Engineer: The target is photosystem II extrinsic protein U from Picosynechococcus sp., and the site is a mostly helical patch with adjoining loops. The binder is a nanobody.

Target sequence: ERVNPADKVLESEYGKKIDLNNASVRLFRELRGFYPTLAKRIIENAPYDSVEDVLNIPDLSEKQLARLEENLERFTVTPPADVFIDGDQRLNTGDY

Starting nanobody: QVQLQESGGGLVQPGSSLRLSCAASGFTFSKAVMHWVRQAPGKGPEWVSSIAVSGSYINYATSVKGRFSISRDNPSKTLYLQMNSLRPEDSAVYYCARGKPGGSVRSVGGNDYRGQGTQVTVSS

The two are predicted to dock like this:
């Protein structure tokens, strides 16, 4: 069984918060209406300097913007891990 | 065409209150994070406050927190800044601004359009 390092960091520091810069796409399943489409947009537009910067992701619908706004307290940001710089590993569901 | 028009500034004494308004047109106001930015003479612009699209998320610069209140009315496409307990250091031209796609909310460079501004002068 393989644990995603970004998931481990998120769990150890903040408990229930999702790290916008490091979390895998599957963690967004915990939030109604985020997975897969809004979660992909969040990851594709990383990194963020602060949590509210997700509200500036381009071309979101009013519904998607409202969902981000309603859930800002569920998010955190930490410096991006180097392992995520090499492409789309965050968009992996954790399968081999 | 994007237009932002600020109003409500003036010359007041310390401790006074003012309410600024910003009339917006030319874009979907209800989809934009909106901001107030101010610029004092000879200084760079300073972020003051931001309000998210429904008005449920609001943030303020430390220097104005507790004294200023931002609000919006999406049906009328109007942004407001209630300024209480004004101090001489609040003197500036105040601009409303629309959030820049992909930009930082708290950064002045994260705003892609601003109006012509309204002057606020607080002097004893």
């Amino acid at each position: 069984e393989r644990v995603n390092p970004a998931d481990k960091v998120l769990e150890s520091e903040y408990g229930k918060k999702i790290d916008l810069n490091n979390a895998s796409v599957r963690l967004f399943r915990e939030l109604r209406g985020f997975y897969p489409t809004l979660a992909k947009r969040i990851i594709e537009n990383a990194p963020y300097d602060s949590v509210e910067d997700v509200l500036n992701i381009p071309d979101l619908s009013e519904k998607q913007l409202a969902r981000l706004e309603e859930n800002l307290e569920r998010f955190t940001v930490t410096p991006p891990a180097d392992v995520f710089i090499d492409g789309d590993q965050r968009l992996n569901t954790g399968d081999y | 065409q994007v237009q932002l028009q600020e109003s409500g500034g003036g010359l007041v004494q310390p401790g006074s209150s003012l309410r600024l308004s910003c009339a917006a047109s030319g874009f979907t106001f209800s989809k934009a994070v909106m901001h107030w930015v101010r610029q004092a003479p000879g200084k760079g612009p300073e972020w003051v406050s931001s309000i998210a699209v429904s008005g449920s998320y609001i943030n303020y610069a430390t220097s104005v927190k507790g004294r200023f209140s931002i609000s919006r009315d999406n049906p009328s496409k109007t942004l407001y800044l209630q300024m209480n307990s004004l101090r001489p250091e609040d003197s500036a031209v105040y601009y409303c601004a629309r959030g820049k796609p992909g930009g930082s909310v708290r950064s002045v460079g994260g705003n892609d359009y601003r109006g012509q501004g309204t002057q606020v002068t607080v002097s004893s």

Analyst: The target's helices contribute Glu52, Asp53, Leu55, Asn56, Leu65, Glu69 and Leu72, and its loops add Asp49, Ser50 and Pro58. Numbering is sequential along each chain, with no antibody scheme. Every structure and outcome here is computed, with nothing measured in a lab. The starting nanobody has no reliable pose on the target.

Engineer: Call the best design so far the parent, beginning with that one. What does G55N/S56E/Y57G in CDR2 do?

Analyst: Predicted binding is weaker. A new glutamate may suit this acidic site poorly, but neither design has a dependable pose to support that idea.

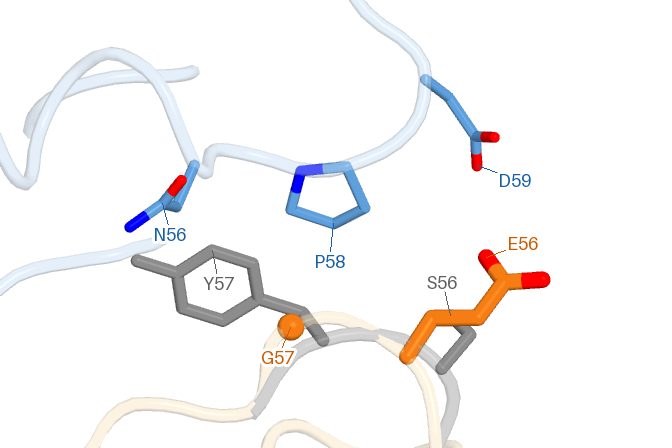
Y57G and S56E near target Asn56, Pro58 and Asp59, with the parent overlaid on the mutant's pose, old side chains gray, new ones orange and target residues blue. Here and below, any dashes link polar atoms that lie close in one sampled model; only those that persist from model to model count as bonds in the text.

Engineer: And K31R/V53Y/S56R, across CDR1 and CDR2?

Analyst: The predicted effect is negative. The mutant adds positive charge and an aromatic ring, yet its placement stays uncertain, so contacts cannot explain the loss.

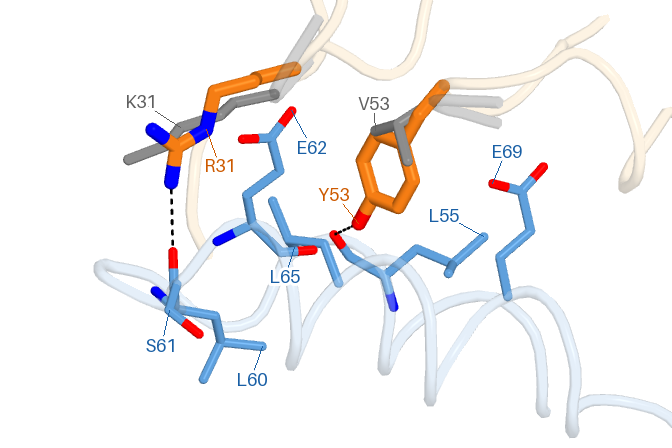
K31R and V53Y with target Leu55, Glu62, Leu65 and Glu69.

Engineer: What about S56R/I58T in CDR2?

Analyst: Predicted binding is essentially unchanged. The more polar, more positive loop finds no clear pose, and the parent stays.

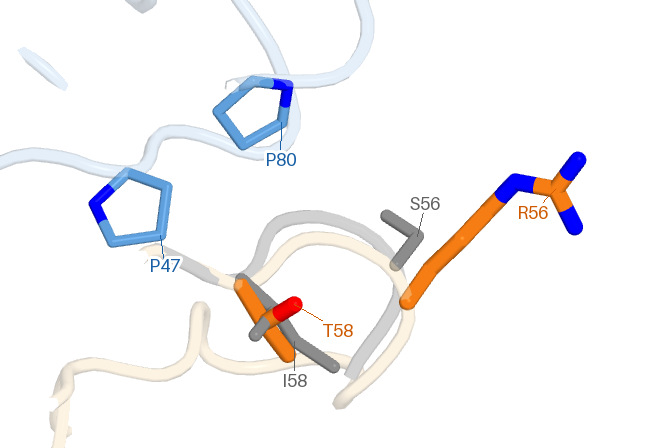
S56R and I58T near target Pro47 and Pro80, with the parent overlaid.

Engineer: How does A52K/S54K/G103Y fare?

Analyst: It reduces predicted binding. Lysines in CDR2 and a tyrosine in CDR3 leave the pose unresolved, suggesting that positive charge is not enough for this acidic surface.

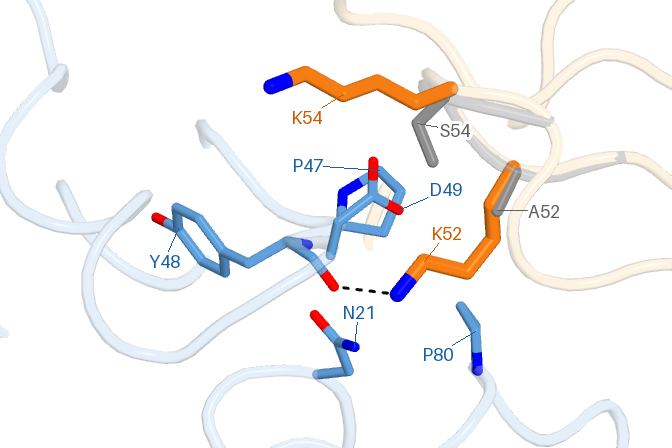
A52K and S54K near target Pro47, Tyr48 and Asp49, with the parent overlaid.

Engineer: T28K/G102T, in CDR1 and CDR3?

Analyst: Predicted binding is probably weaker. There is no trustworthy interface from which to read a cause.

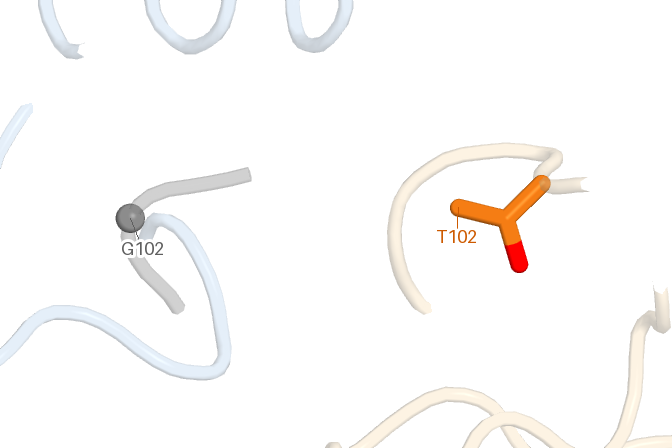
G102T with the parent overlaid and no target residue close enough to draw.

Engineer: What happens with A52S/S56L/S104R?

Analyst: The predicted effect is negative. These CDR2 and CDR3 mutations leave the nanobody without a settled position, and their effects cannot be separated.

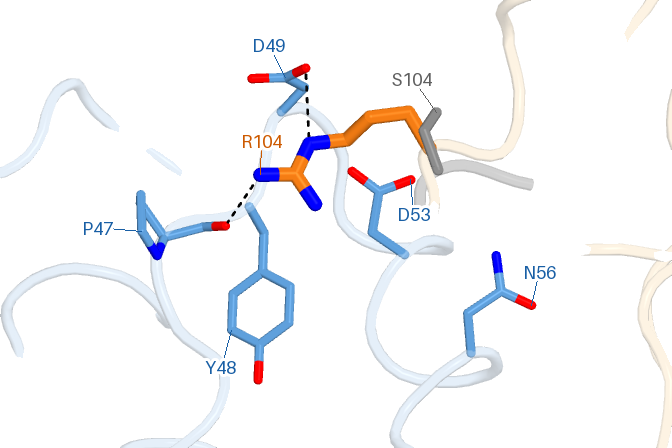
S104R with target Tyr48, Asp49, Asp53 and Asn56.

Engineer: And G102L/G103N/G110Y, all in CDR3?

Analyst: Predicted binding is reduced. Replacing glycines may restrict the shapes the loop can take, though no reliable pose confirms it.

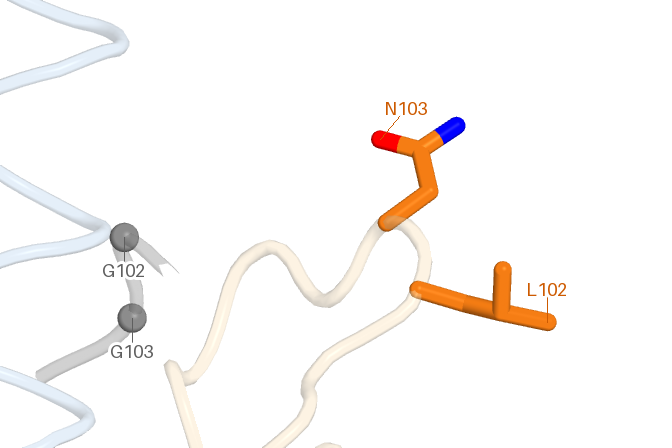
G102L and G103N with the parent overlaid and no target residue within drawing range.

Engineer: What does V33F in CDR1 do alone?

Analyst: It weakens predicted binding. The larger, aromatic side chain yields no convincing placement, and the starting design remains the parent.

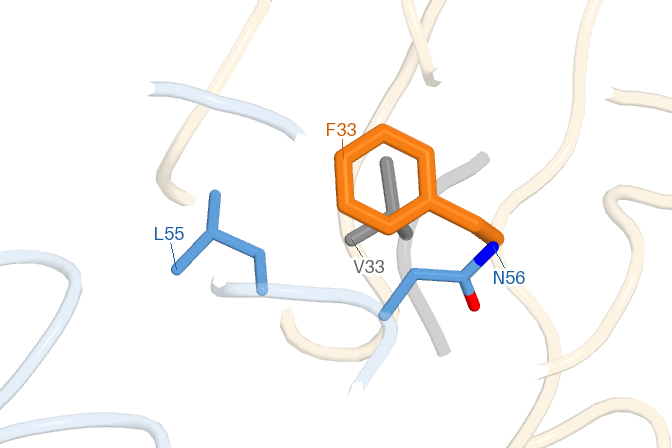
V33F with target Leu55 and Asn56.

Engineer: And V33F/S56R/Y57V?

Analyst: Predicted binding is far stronger, and this mutant becomes the parent. A defined pose now appears. The binder's Phe33 rests against target Leu55 and Asn56, its Arg56 forms a salt bridge with target Glu69, and its Val57 fits against target Leu55, Glu69 and Leu72.

The likely logic is that hydrophobic side chains cover the leucines while arginine pairs with the neighboring acid. Yet V33F alone and the earlier mutants containing S56R bring no gain, and Y57V is not isolated, so the credit belongs to the combination.

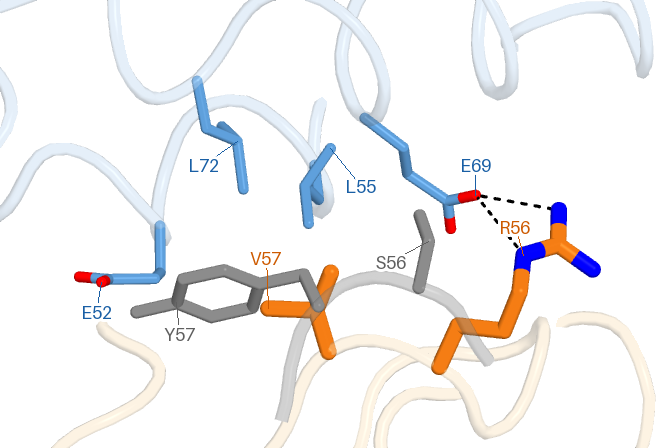
Y57V and S56R with target Glu52, Leu55, Glu69 and Leu72.

Engineer: On that parent, what does S104R in CDR3 do?

Analyst: The predicted effect is strongly negative. The binder's Ser104 only grazes target Asp49 and Asp53, and with arginine the defined pose is lost. Arginine looks like a natural partner for those acids, so its bulk may be the problem.

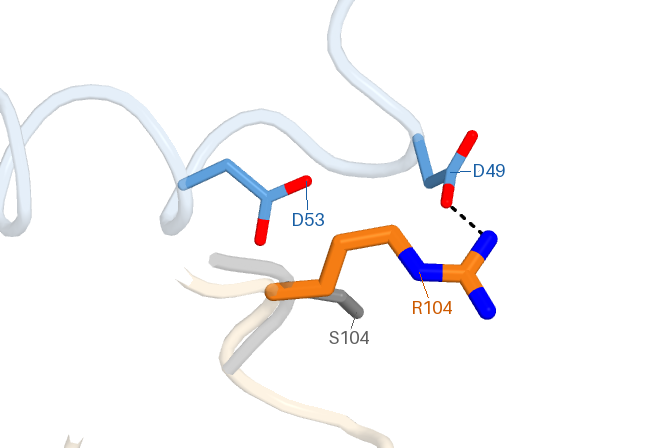
S104R with target Asp49 and Asp53.

Engineer: How about V53M/V105H?

Analyst: Predicted binding is much weaker. In the parent, CDR2's Val53 touches target Leu65, while CDR3's Val105 lies against target Glu52, Asp53 and Asn56 and makes a backbone hydrogen bond to that aspartate. The mutant cannot be placed reliably. Either larger side chain could spoil a close fit.

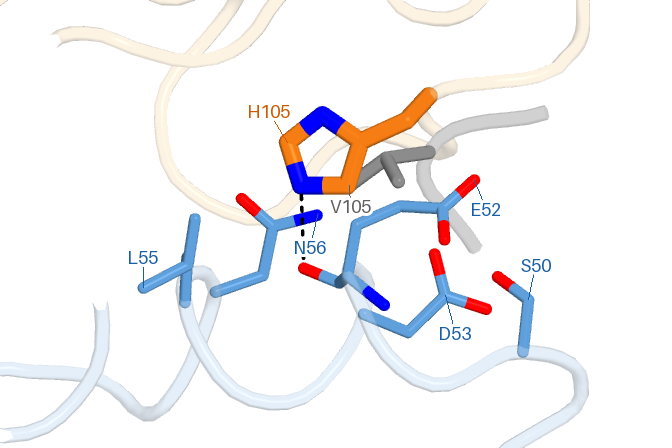
V105H with target Ser50, Glu52, Asp53, Leu55 and Asn56.

Engineer: What comes of A32Y/F33V/V57Y?

Analyst: Predicted binding is greatly reduced. Binder position 32 has no lasting contact as either residue. The binder's Val33 still touches target Leu55 but lacks phenylalanine's contact with target Asn56. Its Tyr57 keeps valine's partners, adding packing and a hydrogen bond with target Glu52 and a backbone hydrogen bond to target Glu69.

Elsewhere, binder Ser30 and Lys31 gain contacts around target Ser61 and Glu62. However, binder Lys100 loses its backbone hydrogen bond to target Asn56, and binder Val105 stops packing against target Asp53 and Asn56. The new contacts apparently cannot make up for loosening CDR3.

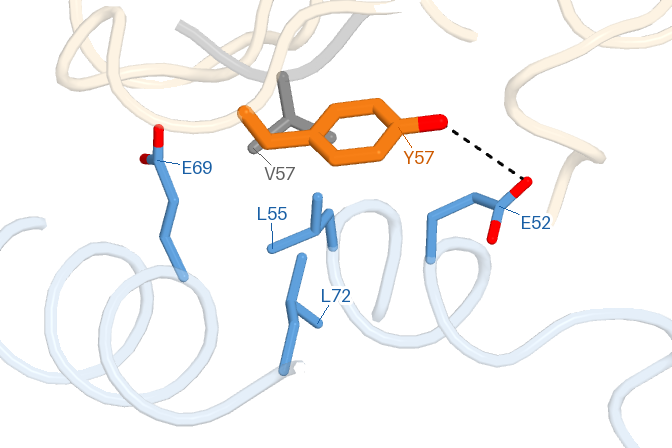
V57Y with target Glu52, Leu55, Glu69 and Leu72.

Engineer: And G103Q/S104R in CDR3?

Analyst: Predicted binding is far weaker. The parent's Gly103 hydrogen-bonds through its backbone to target Asn56, and its Ser104 brushes the target's aspartates, whereas the mutant has no clear pose. S104R is damaging alone, so glutamine's share is unknown.

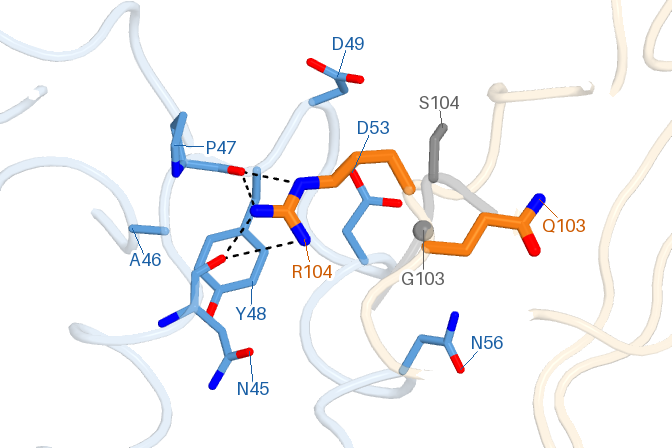
G103Q and S104R with target Pro47, Tyr48, Asp49, Asp53 and Asn56.

Engineer: What does V53T/N111M do?

Analyst: It leaves predicted binding about unchanged, so the parent stays. The binder's Thr53, valine-sized but more polar, only skims target Leu65, and CDR3 position 111 has no persistent contact before or after. Binder Ser104 gains a hydrogen bond to target Asp49, and binder Arg106 a salt bridge with target Glu52, perhaps offsetting the lighter packing.

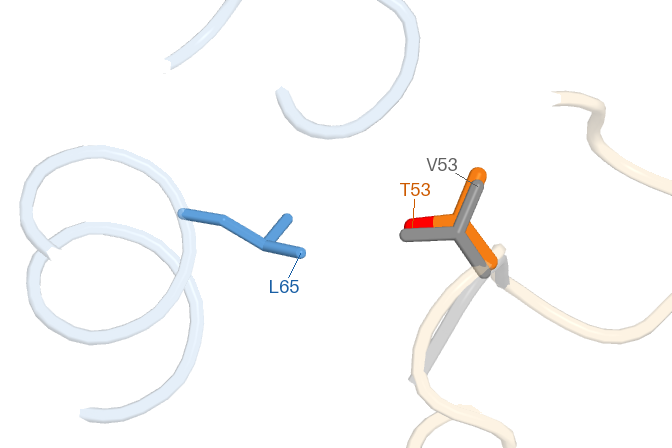
V53T with target Leu65.

Engineer: How does A32Y/F33V in CDR1 fare?

Analyst: The predicted effect is large and negative. The parent's Ala32 makes no stable contact, but its Phe33 covers target Leu55 and Asn56, and the mutant's placement becomes uncertain. Losing that ring is the likelier cause.

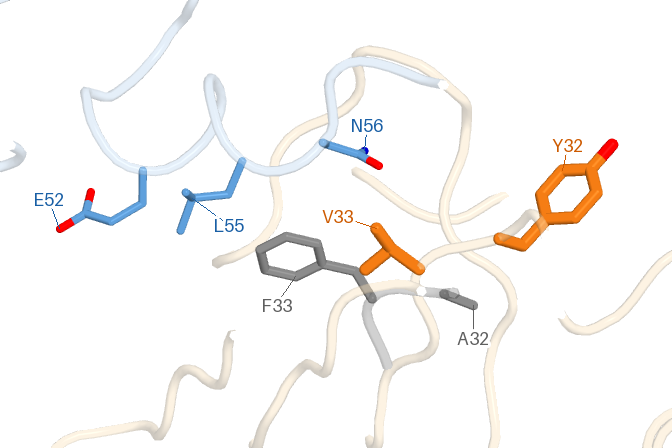
F33V and A32Y with target Glu52, Leu55 and Asn56.

Engineer: And A52S/I58T in CDR2?

Analyst: Predicted binding is improved, making this the new parent. Binder position 52 lightly touches target Leu55 and Glu69 as either alanine or serine, and binder position 58 has no consistent contact either way. Both mutations add a hydroxyl, but the contacts do not explain the gain or show which matters.

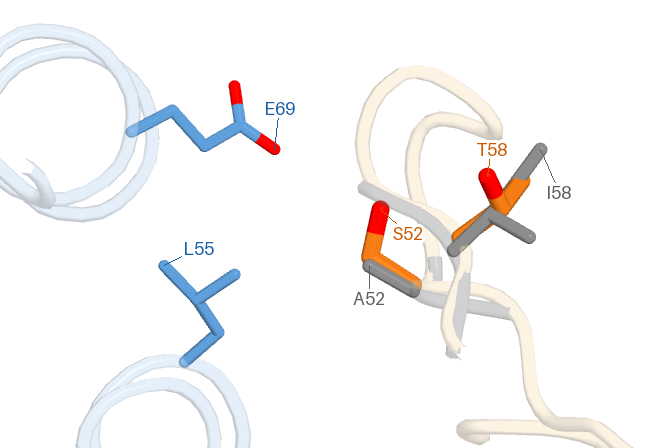
A52S and I58T with target Leu55 and Glu69.

Engineer: What about A32Y alone?

Analyst: Predicted binding is slightly stronger, and the mutation is kept. Neither alanine nor tyrosine holds a contact with the target, so the reason is unclear. Although the parent differs a little, this supports F33V as the harmful half of A32Y/F33V.

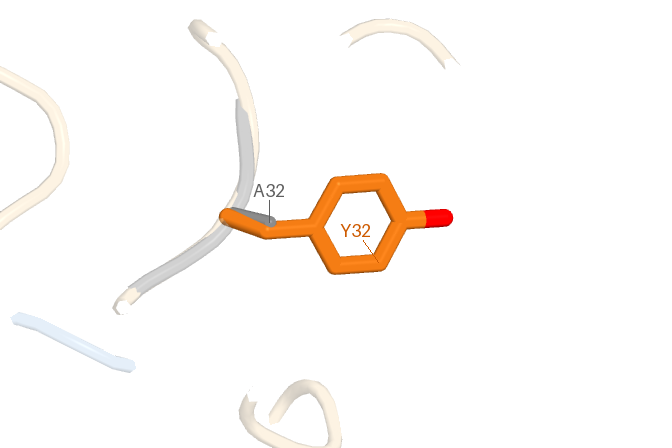
A32Y, with no target residue near enough to draw.

Engineer: Which design ranks highest overall?

Analyst: That one, carrying A32Y/V33F/A52S/S56R/Y57V/I58T. Its predicted binding is far stronger than the starting design's, and its interface is modelled with confidence.

Final nanobody: QVQLQESGGGLVQPGSSLRLSCAASGFTFSKYFMHWVRQAPGKGPEWVSSISVSGRVTNYATSVKGRFSISRDNPSKTLYLQMNSLRPEDSAVYYCARGKPGGSVRSVGGNDYRGQGTQVTVSS

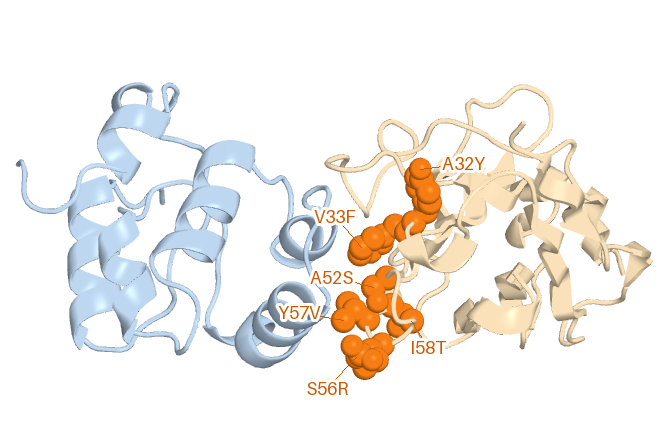
The whole final complex, with the target pale blue, the binder pale orange and side chains that differ from the start as orange spheres.

Engineer: So what does this target want from a binder?

Analyst: The predictions favor hydrophobic cover for its leucines, with polar partners alongside. On the binder, that means aromatic Phe33 against target Leu55 and Asn56, compact Val57 against target Leu55 and Leu72, and positive Arg56 paired with target Glu69, favored as a set. Binder Ser54 also hydrogen-bonds to that glutamate, and binder Asn59 rests on target Glu52.

They also favor a close-lying CDR3. The backbones of its Lys100, Gly102 and Gly103 hydrogen-bond to target Asn56, its Pro101 meets target Pro58, and its Val105 nestles against target Glu52, Asp53 and Asn56.

They argue against arginine in place of the binder's small Ser104, shrinking its Phe33 to valine, and enlarging its Val53 and Val105 together. Even on this acidic site, added positive charge appears useful only where the side chain fits.